The target, a flavin-nucleotide-binding protein from Pseudonocardiaceae: MTPTIEIQNITEAECLGLMRSQPVGRLVFTENALPAIRPVNYLLDGRDIIVRASQETWISRLDGSVIAFEVDQIDPRSHTGWSVVVLGKAEFVTDIDQLVRLSDPNHRPWAPGRHDRCMRLRAAEITGRRLALAG

The starting design, an 85-residue minibinder: GEKEKELKKFYDFAAIVLGLLINGASLEKPELEKFFFLFFPGKKEKASEYVKIVKEAFKKLDKKNPEKSYEAAKKEFEKEIKEKN

A model of the two together, with the target as the first chain:
Amino acid sequence: MTPTIEIQNITEAECLGLMRSQPVGRLVFTENALPAIRPVNYLLDGRDIIVRASQETWISRLDGSVIAFEVDQIDPRSHTGWSVVVLGKAEFVTDIDQLVRLSDPNHRPWAPGRHDRCMRLRAAEITGRRLALAG
Amino acid sequence: GEKEKELKKFYDFAAIVLGLLINGASLEKPELEKFFFLFFPGKKEKASEYVKIVKEAFKKLDKKNPEKSYEAAKKEFEKEIKEKN
Repeated sequence: MTPTIEIQNITEAECLGLMRSQPVGRLVFTENALPAIRPVNYLLDGRDIIVRASQETWISRLDGSVIAFEVDQIDPRSHTGWSVVVLGKAEFVTDIDQLVRLSDPNHRPWAPGRHDRCMRLRAAEITGRRLALAG
Repeated sequence: GEKEKELKKFYDFAAIVLGLLINGASLEKPELEKFFFLFFPGKKEKASEYVKIVKEAFKKLDKKNPEKSYEAAKKEFEKEIKEKN
């Protein structure tokens, strides 16, 4: 008997929990009228995605745009695991009080500087799927 | 003009969907319509029509050569806009 893969939608709460286990995801956006996919380190602030890119100029060009973020953990042998997609508007974070809050010592890759550039993806839709072996 | 802005919104919508599909996401009509609403909040009545263009164009997506499917989606949308003028 050959096992099959079932795809199950999962709740937003489960999506957020799964995302905390994976420190790297991928931003999906448009560049020169083509899709662009870039891996990024990220943090969660509530249901929003925070991406630091203090040396990256492309982040500022996303301000006001609708973009996507994807993160997953899929076993390449069994093809089981999970995938989460976040869709929403990107906004450039410049408020010093927010930048200080986001530089919590528990988020070590986050080095606070004067007016460091980062992007907040304001989540409008969070969808997730599990790929599991059927019983 | 306004048509050019609508074309750019559709191009962005289609590009984002294409990028997600290339990355391995599974997107069905309900998810695509939710994504459409973010790009076109004032045109919710057009969701089924515009989502159909994207679904048909990406039905046989070749992830190694995605440009063909993307161009097909753009051309079909451009025809749709012209016919409504």

The site lay mostly on the target's β-strands. The binder's first two helices covered nonpolar target residues such as V28, P35, I37, V66, A68, V85 and L87, and met charged ones at R26, E70, E125 and R129. Every structure and binding outcome here was computed, and none was measured.

The first variant combined D12K and L20E in helix 1. D12 had rested against target T30, and L20 against target V28, A68 and V85. The pair left a predicted binder about as good as the start, and was not kept. The pose was different, though: E20 met target L99, while K12 grazed target P105 and N106. The tie therefore says little about charge at the original site.

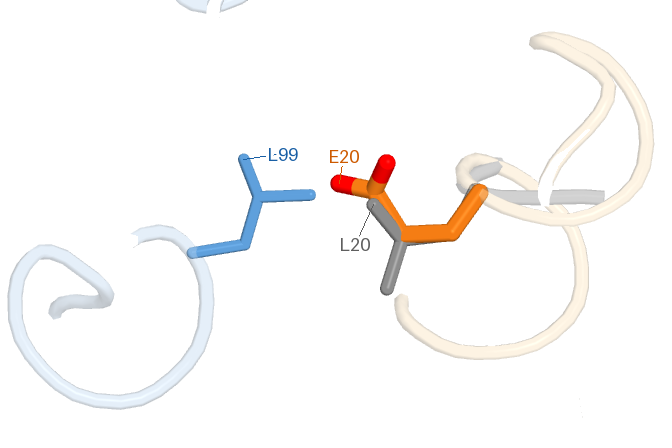
L20E near target L99, with the old binder laid onto the new pose; the old side chain is gray, the new one orange and target residues blue. Throughout, dashed lines are the polar contacts of just the one model drawn; the text goes by what most predictions agree on, which may be fewer bonds.

K34R changed a helix 2 lysine that formed a salt bridge with target E125. The modelled interface was plausibly as stable as before, and the lysine stayed. Arginine made the same bridge, suggesting that either positive side chain can serve.

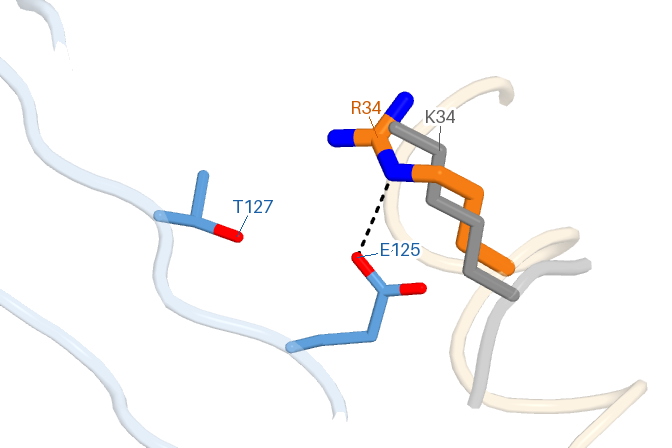
K34R with target E125 and T127.

Next door, F35V replaced a ring that lay against target L87. The binder's predicted hold loosened sharply, and no reliable pose emerged. Valine is also nonpolar, but probably too short to fill the space.

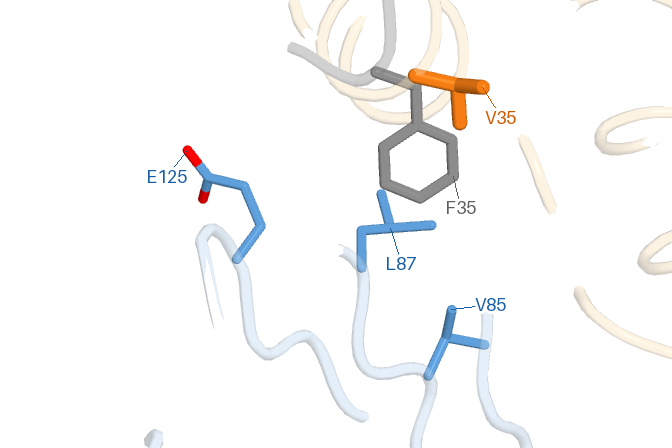
F35V with target V85, L87 and E125.

I16M and L38Q came together. I16 had touched target F29, and L38 target V66, L87 and A124. The edits left a far weaker predicted binder with no dependable placement. A polar amide may suit that greasy patch poorly, but either edit could have been responsible.

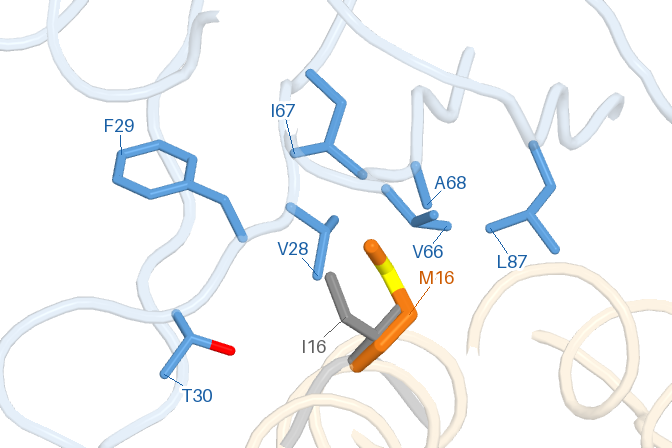
I16M laid onto the earlier pose, near target V28, F29 and I67.

L20K and L38V changed both of those leucines, one facing target V28, A68 and V85, the other target V66, L87 and A124. The computed interface was plausibly much less stable, and its geometry uncertain. Burying a charge and shortening a nonpolar contact could each be costly.

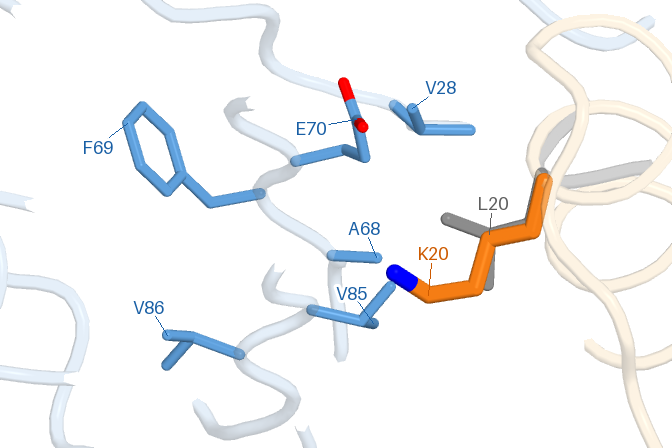
L20K laid onto the earlier pose, near target V28, A68 and V85.

A25V enlarged a loop residue that had only brushed target V85. The predicted hold tightened, making this the best design so far. Valine reached target E70, and binder I16 gained contact with target V28. The extra methyl groups likely filled spare room at the edge of the interface.

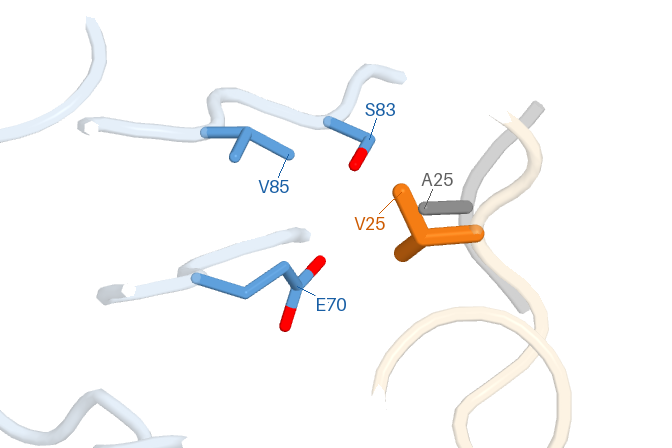
A25V with target E70, S83 and V85.

On that background, I16M was paired with E31W. I16 touched target V28 and F29, while E31 lay against target T127 and formed a salt bridge with target R129. The result was a much weaker predicted binder, without a trustworthy pose. Tryptophan cannot make that bridge, though the methionine may have contributed too.

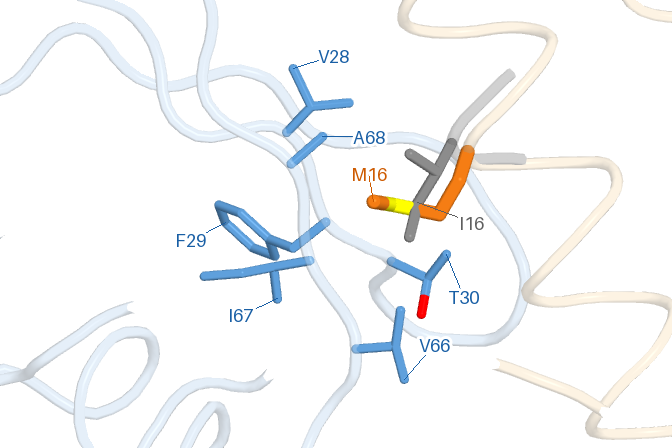
I16M with target V28, F29 and I67.

E83S altered a helix 4 residue with no lasting target contact. The interface was predicted to be about as stable as before, and the edit was dropped. Serine also stayed clear of the target, and the loss of a hydrogen bond between binder D12 and target T30 had little apparent cost.

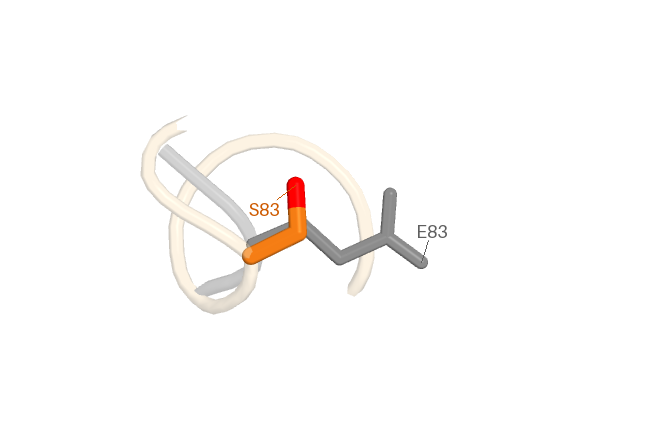
E83S, with no target residue close enough to draw.

G19F put a ring on helix 1 where glycine had skimmed target V28, P35 and I37. The modelled hold loosened greatly. Phenylalanine contacted target V28, I37 and E70, but the pose shifted. Binder K8, Y11 and I16 found new partners, while D12, I16 and L18 lost contact with target T30, F29 and P35, respectively. Glycine probably lets the helix sit close to the strands.

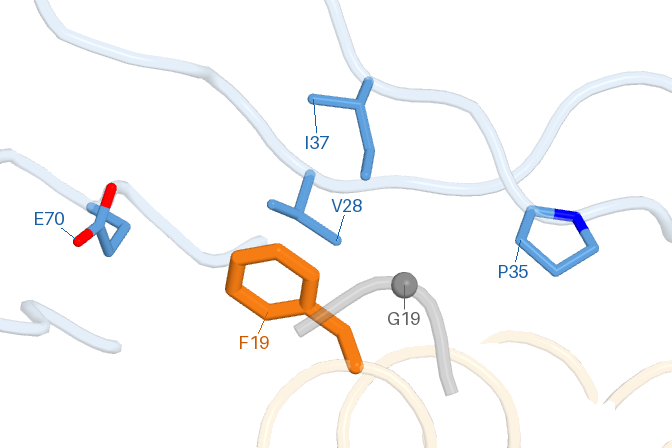
G19F with target V28, P35, I37 and E70.

F35Y arrived with E80Y. F35 had leaned on target L87, while E80, in helix 4, had no steady partner on the target. Together they left a stronger predicted binder, and both were carried forward. Y35 kept the L87 contact, Y80 made none, and binder D12, E31 and L38 each lost some packing. These contacts do not explain the gain, and neither edit can be credited alone.

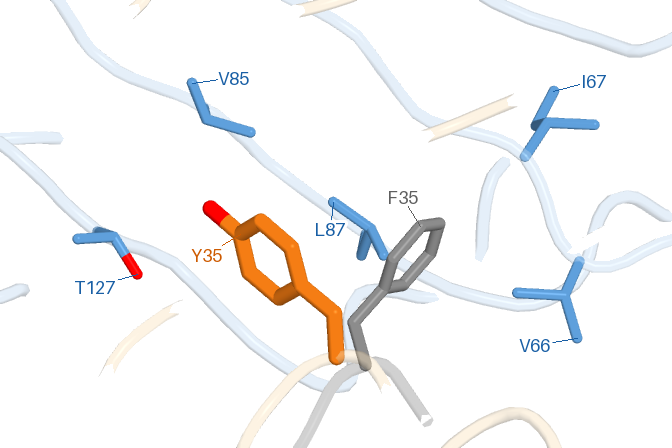
F35Y with target V66, I67, V85, L87 and T127.

L20Q changed only the leucine, by then nestled against target A68 and V85. The modelled interface was plausibly far less stable, with no convincing pose. This nonpolar patch likely offers an amide nothing to replace its hydrogen bonds to water.

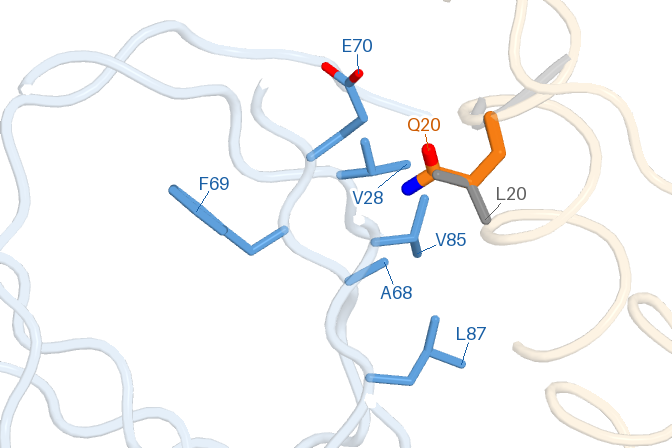
L20Q laid onto the earlier pose, near target V28, A68 and V85.

N23R replaced a helix 1 asparagine that hydrogen-bonded to target E70. The predicted hold tightened, and this became the best design so far. Arginine formed salt bridges with target E70 and D72 and lay along target R26 and I37, while binder Y70 lost contact with target L34. Reaching both acids apparently outweighed the nearby positive charge of R26.

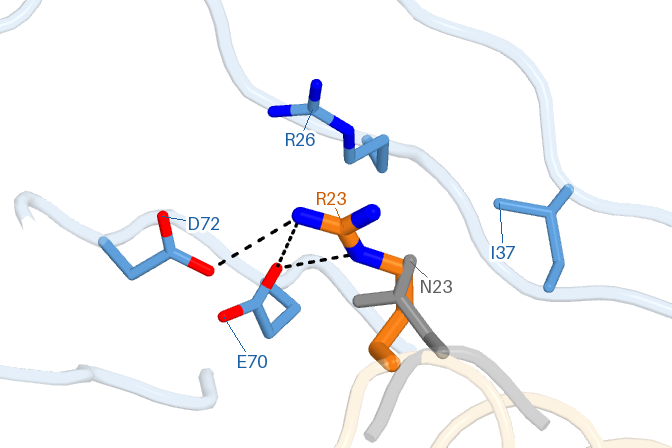
N23R with target R26, I37, E70 and D72.

G19E and R23L then changed that arginine along with the glycine, which lightly touched target V28 and I37. They left a far weaker predicted binder. L23 kept the packing but lost both salt bridges. E19 pressed against target V28, P35, A36 and I37 and hydrogen-bonded to the target backbone at F29 and A36, while binder L18 and I22 lost contact with target P35 and I37. Crowding at 19 and the missing bridges may both have mattered.

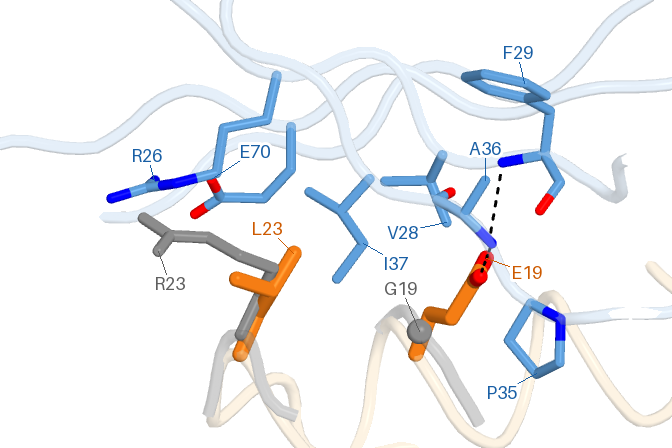
R23L and G19E with target R26, V28, P35, I37 and E70.

R23K kept the positive charge on the residue bridging target E70 and D72. The computed interface was plausibly less stable. Lysine retained both salt bridges but no longer touched target I37, so arginine's broad, flat tip seems to supply useful packing as well as charge.

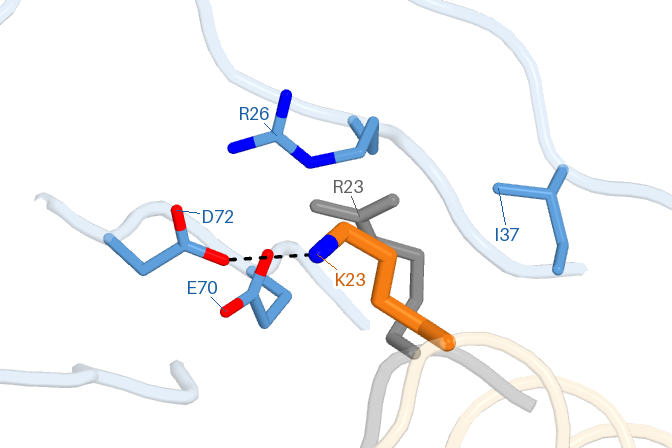
R23K with target R26, I37, E70 and D72.

L20R placed arginine where leucine met target A68 and V85. The predicted hold loosened drastically, and the binder could not be placed with confidence. As with glutamine, the likely problem was a polar group over a nonpolar surface.

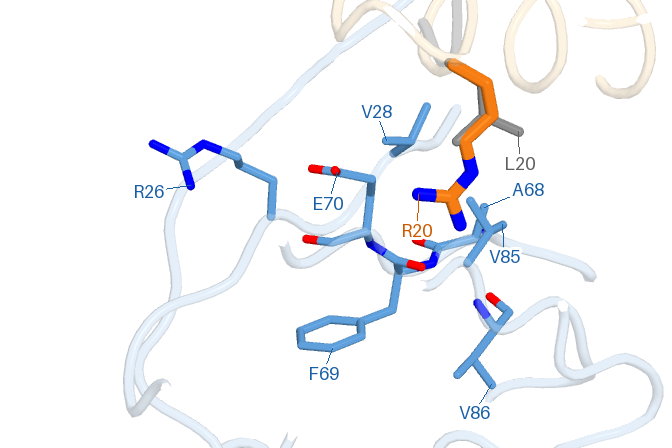
L20R laid onto the earlier pose, near target V28, A68 and V85.

I16M returned alongside Y70L. I16 now touched target V28, F29 and I67, and binder Y70, in helix 4, rested on target P35. The pair left a much weaker predicted binder with an unresolved pose. Every variant containing I16M fared badly, which casts suspicion on the flexible methionine, but each carried a second interface edit. Here, losing a ring against proline could also explain it.

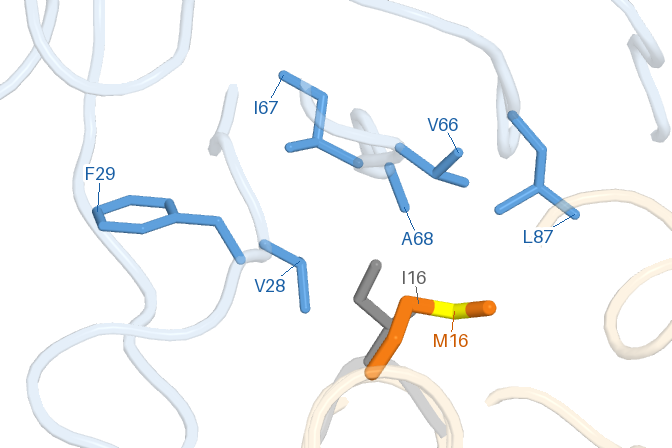
I16M with target V28, F29 and I67.

K79E reversed a charge in helix 4, at a position without steady target contact. The modelled interface was plausibly as stable as before, and the edit was not retained. Glutamate found no partner either, consistent with a position outside the interface.

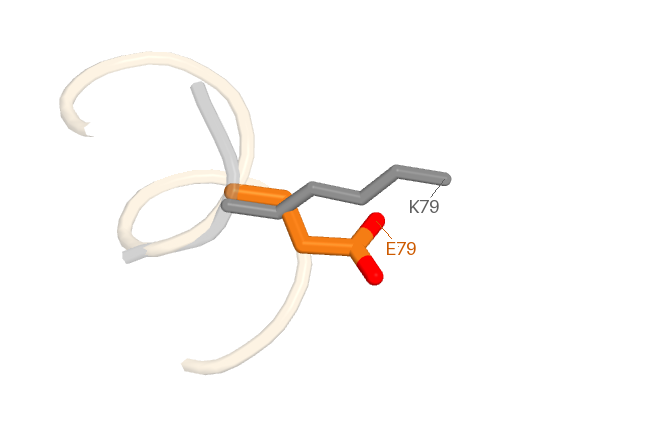
K79E, with no target residue near enough to show.

R23L was combined with Y35W, changing the arginine that bridged target E70 and D72 and the tyrosine against target L87. The predicted hold loosened. Tryptophan touched target V85 as well as L87, and binder K34 regained its salt bridge with target E125, but L23 offered only packing. The lost bridges at 23 are a plausible cause, though tryptophan's own effect is unknown.

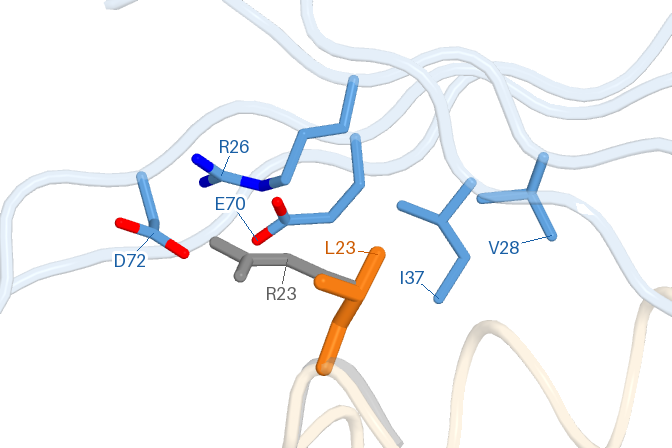
R23L with target R26, I37, E70 and D72.

The best design overall carried N23R, A25V, F35Y and E80Y: GEKEKELKKFYDFAAIVLGLLIRGVSLEKPELEKYFFLFFPGKKEKASEYVKIVKEAFKKLDKKNPEKSYEAAKKEFEKYIKEKN

It was predicted to bind far better than the start, with a confidently modelled interface. In that model, V25 lay against target V85, and the backbone of binder S26 hydrogen-bonded to target R129.

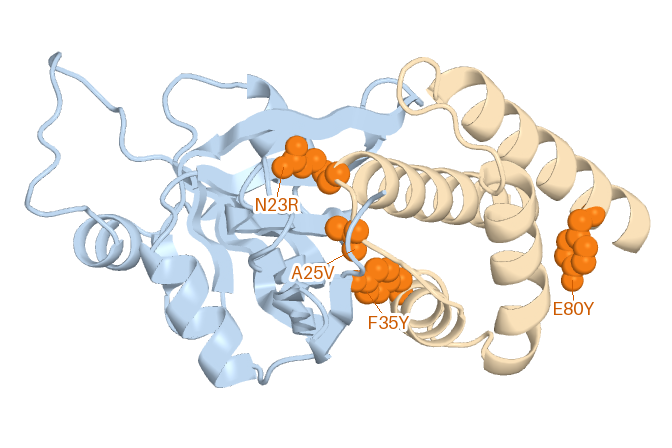
The final complex, with the target pale blue, the binder pale orange and side chains that differ from the start as orange spheres.

For this target, the predictions favor a close-fitting nonpolar core with complementary charges around it. On the binder, that means leucine at 20 over target A68 and V85, an aromatic ring at 35 against target L87, glycine at 19 and valine at 25. I16, L38 and Y70 also look worth keeping, although they were only changed in pairs. At the rim, arginine at 23 is favored for reaching target E70 and D72 while touching I37. Lysine or arginine suits 34, beside target E125, and E31 supplies a partner for target R129. Binder positions 79 and 83 appear tolerant. The predictions argue against polar or charged side chains at 20 in this pose, bulk at 19, a short side chain at 35, and giving up the arginine at 23.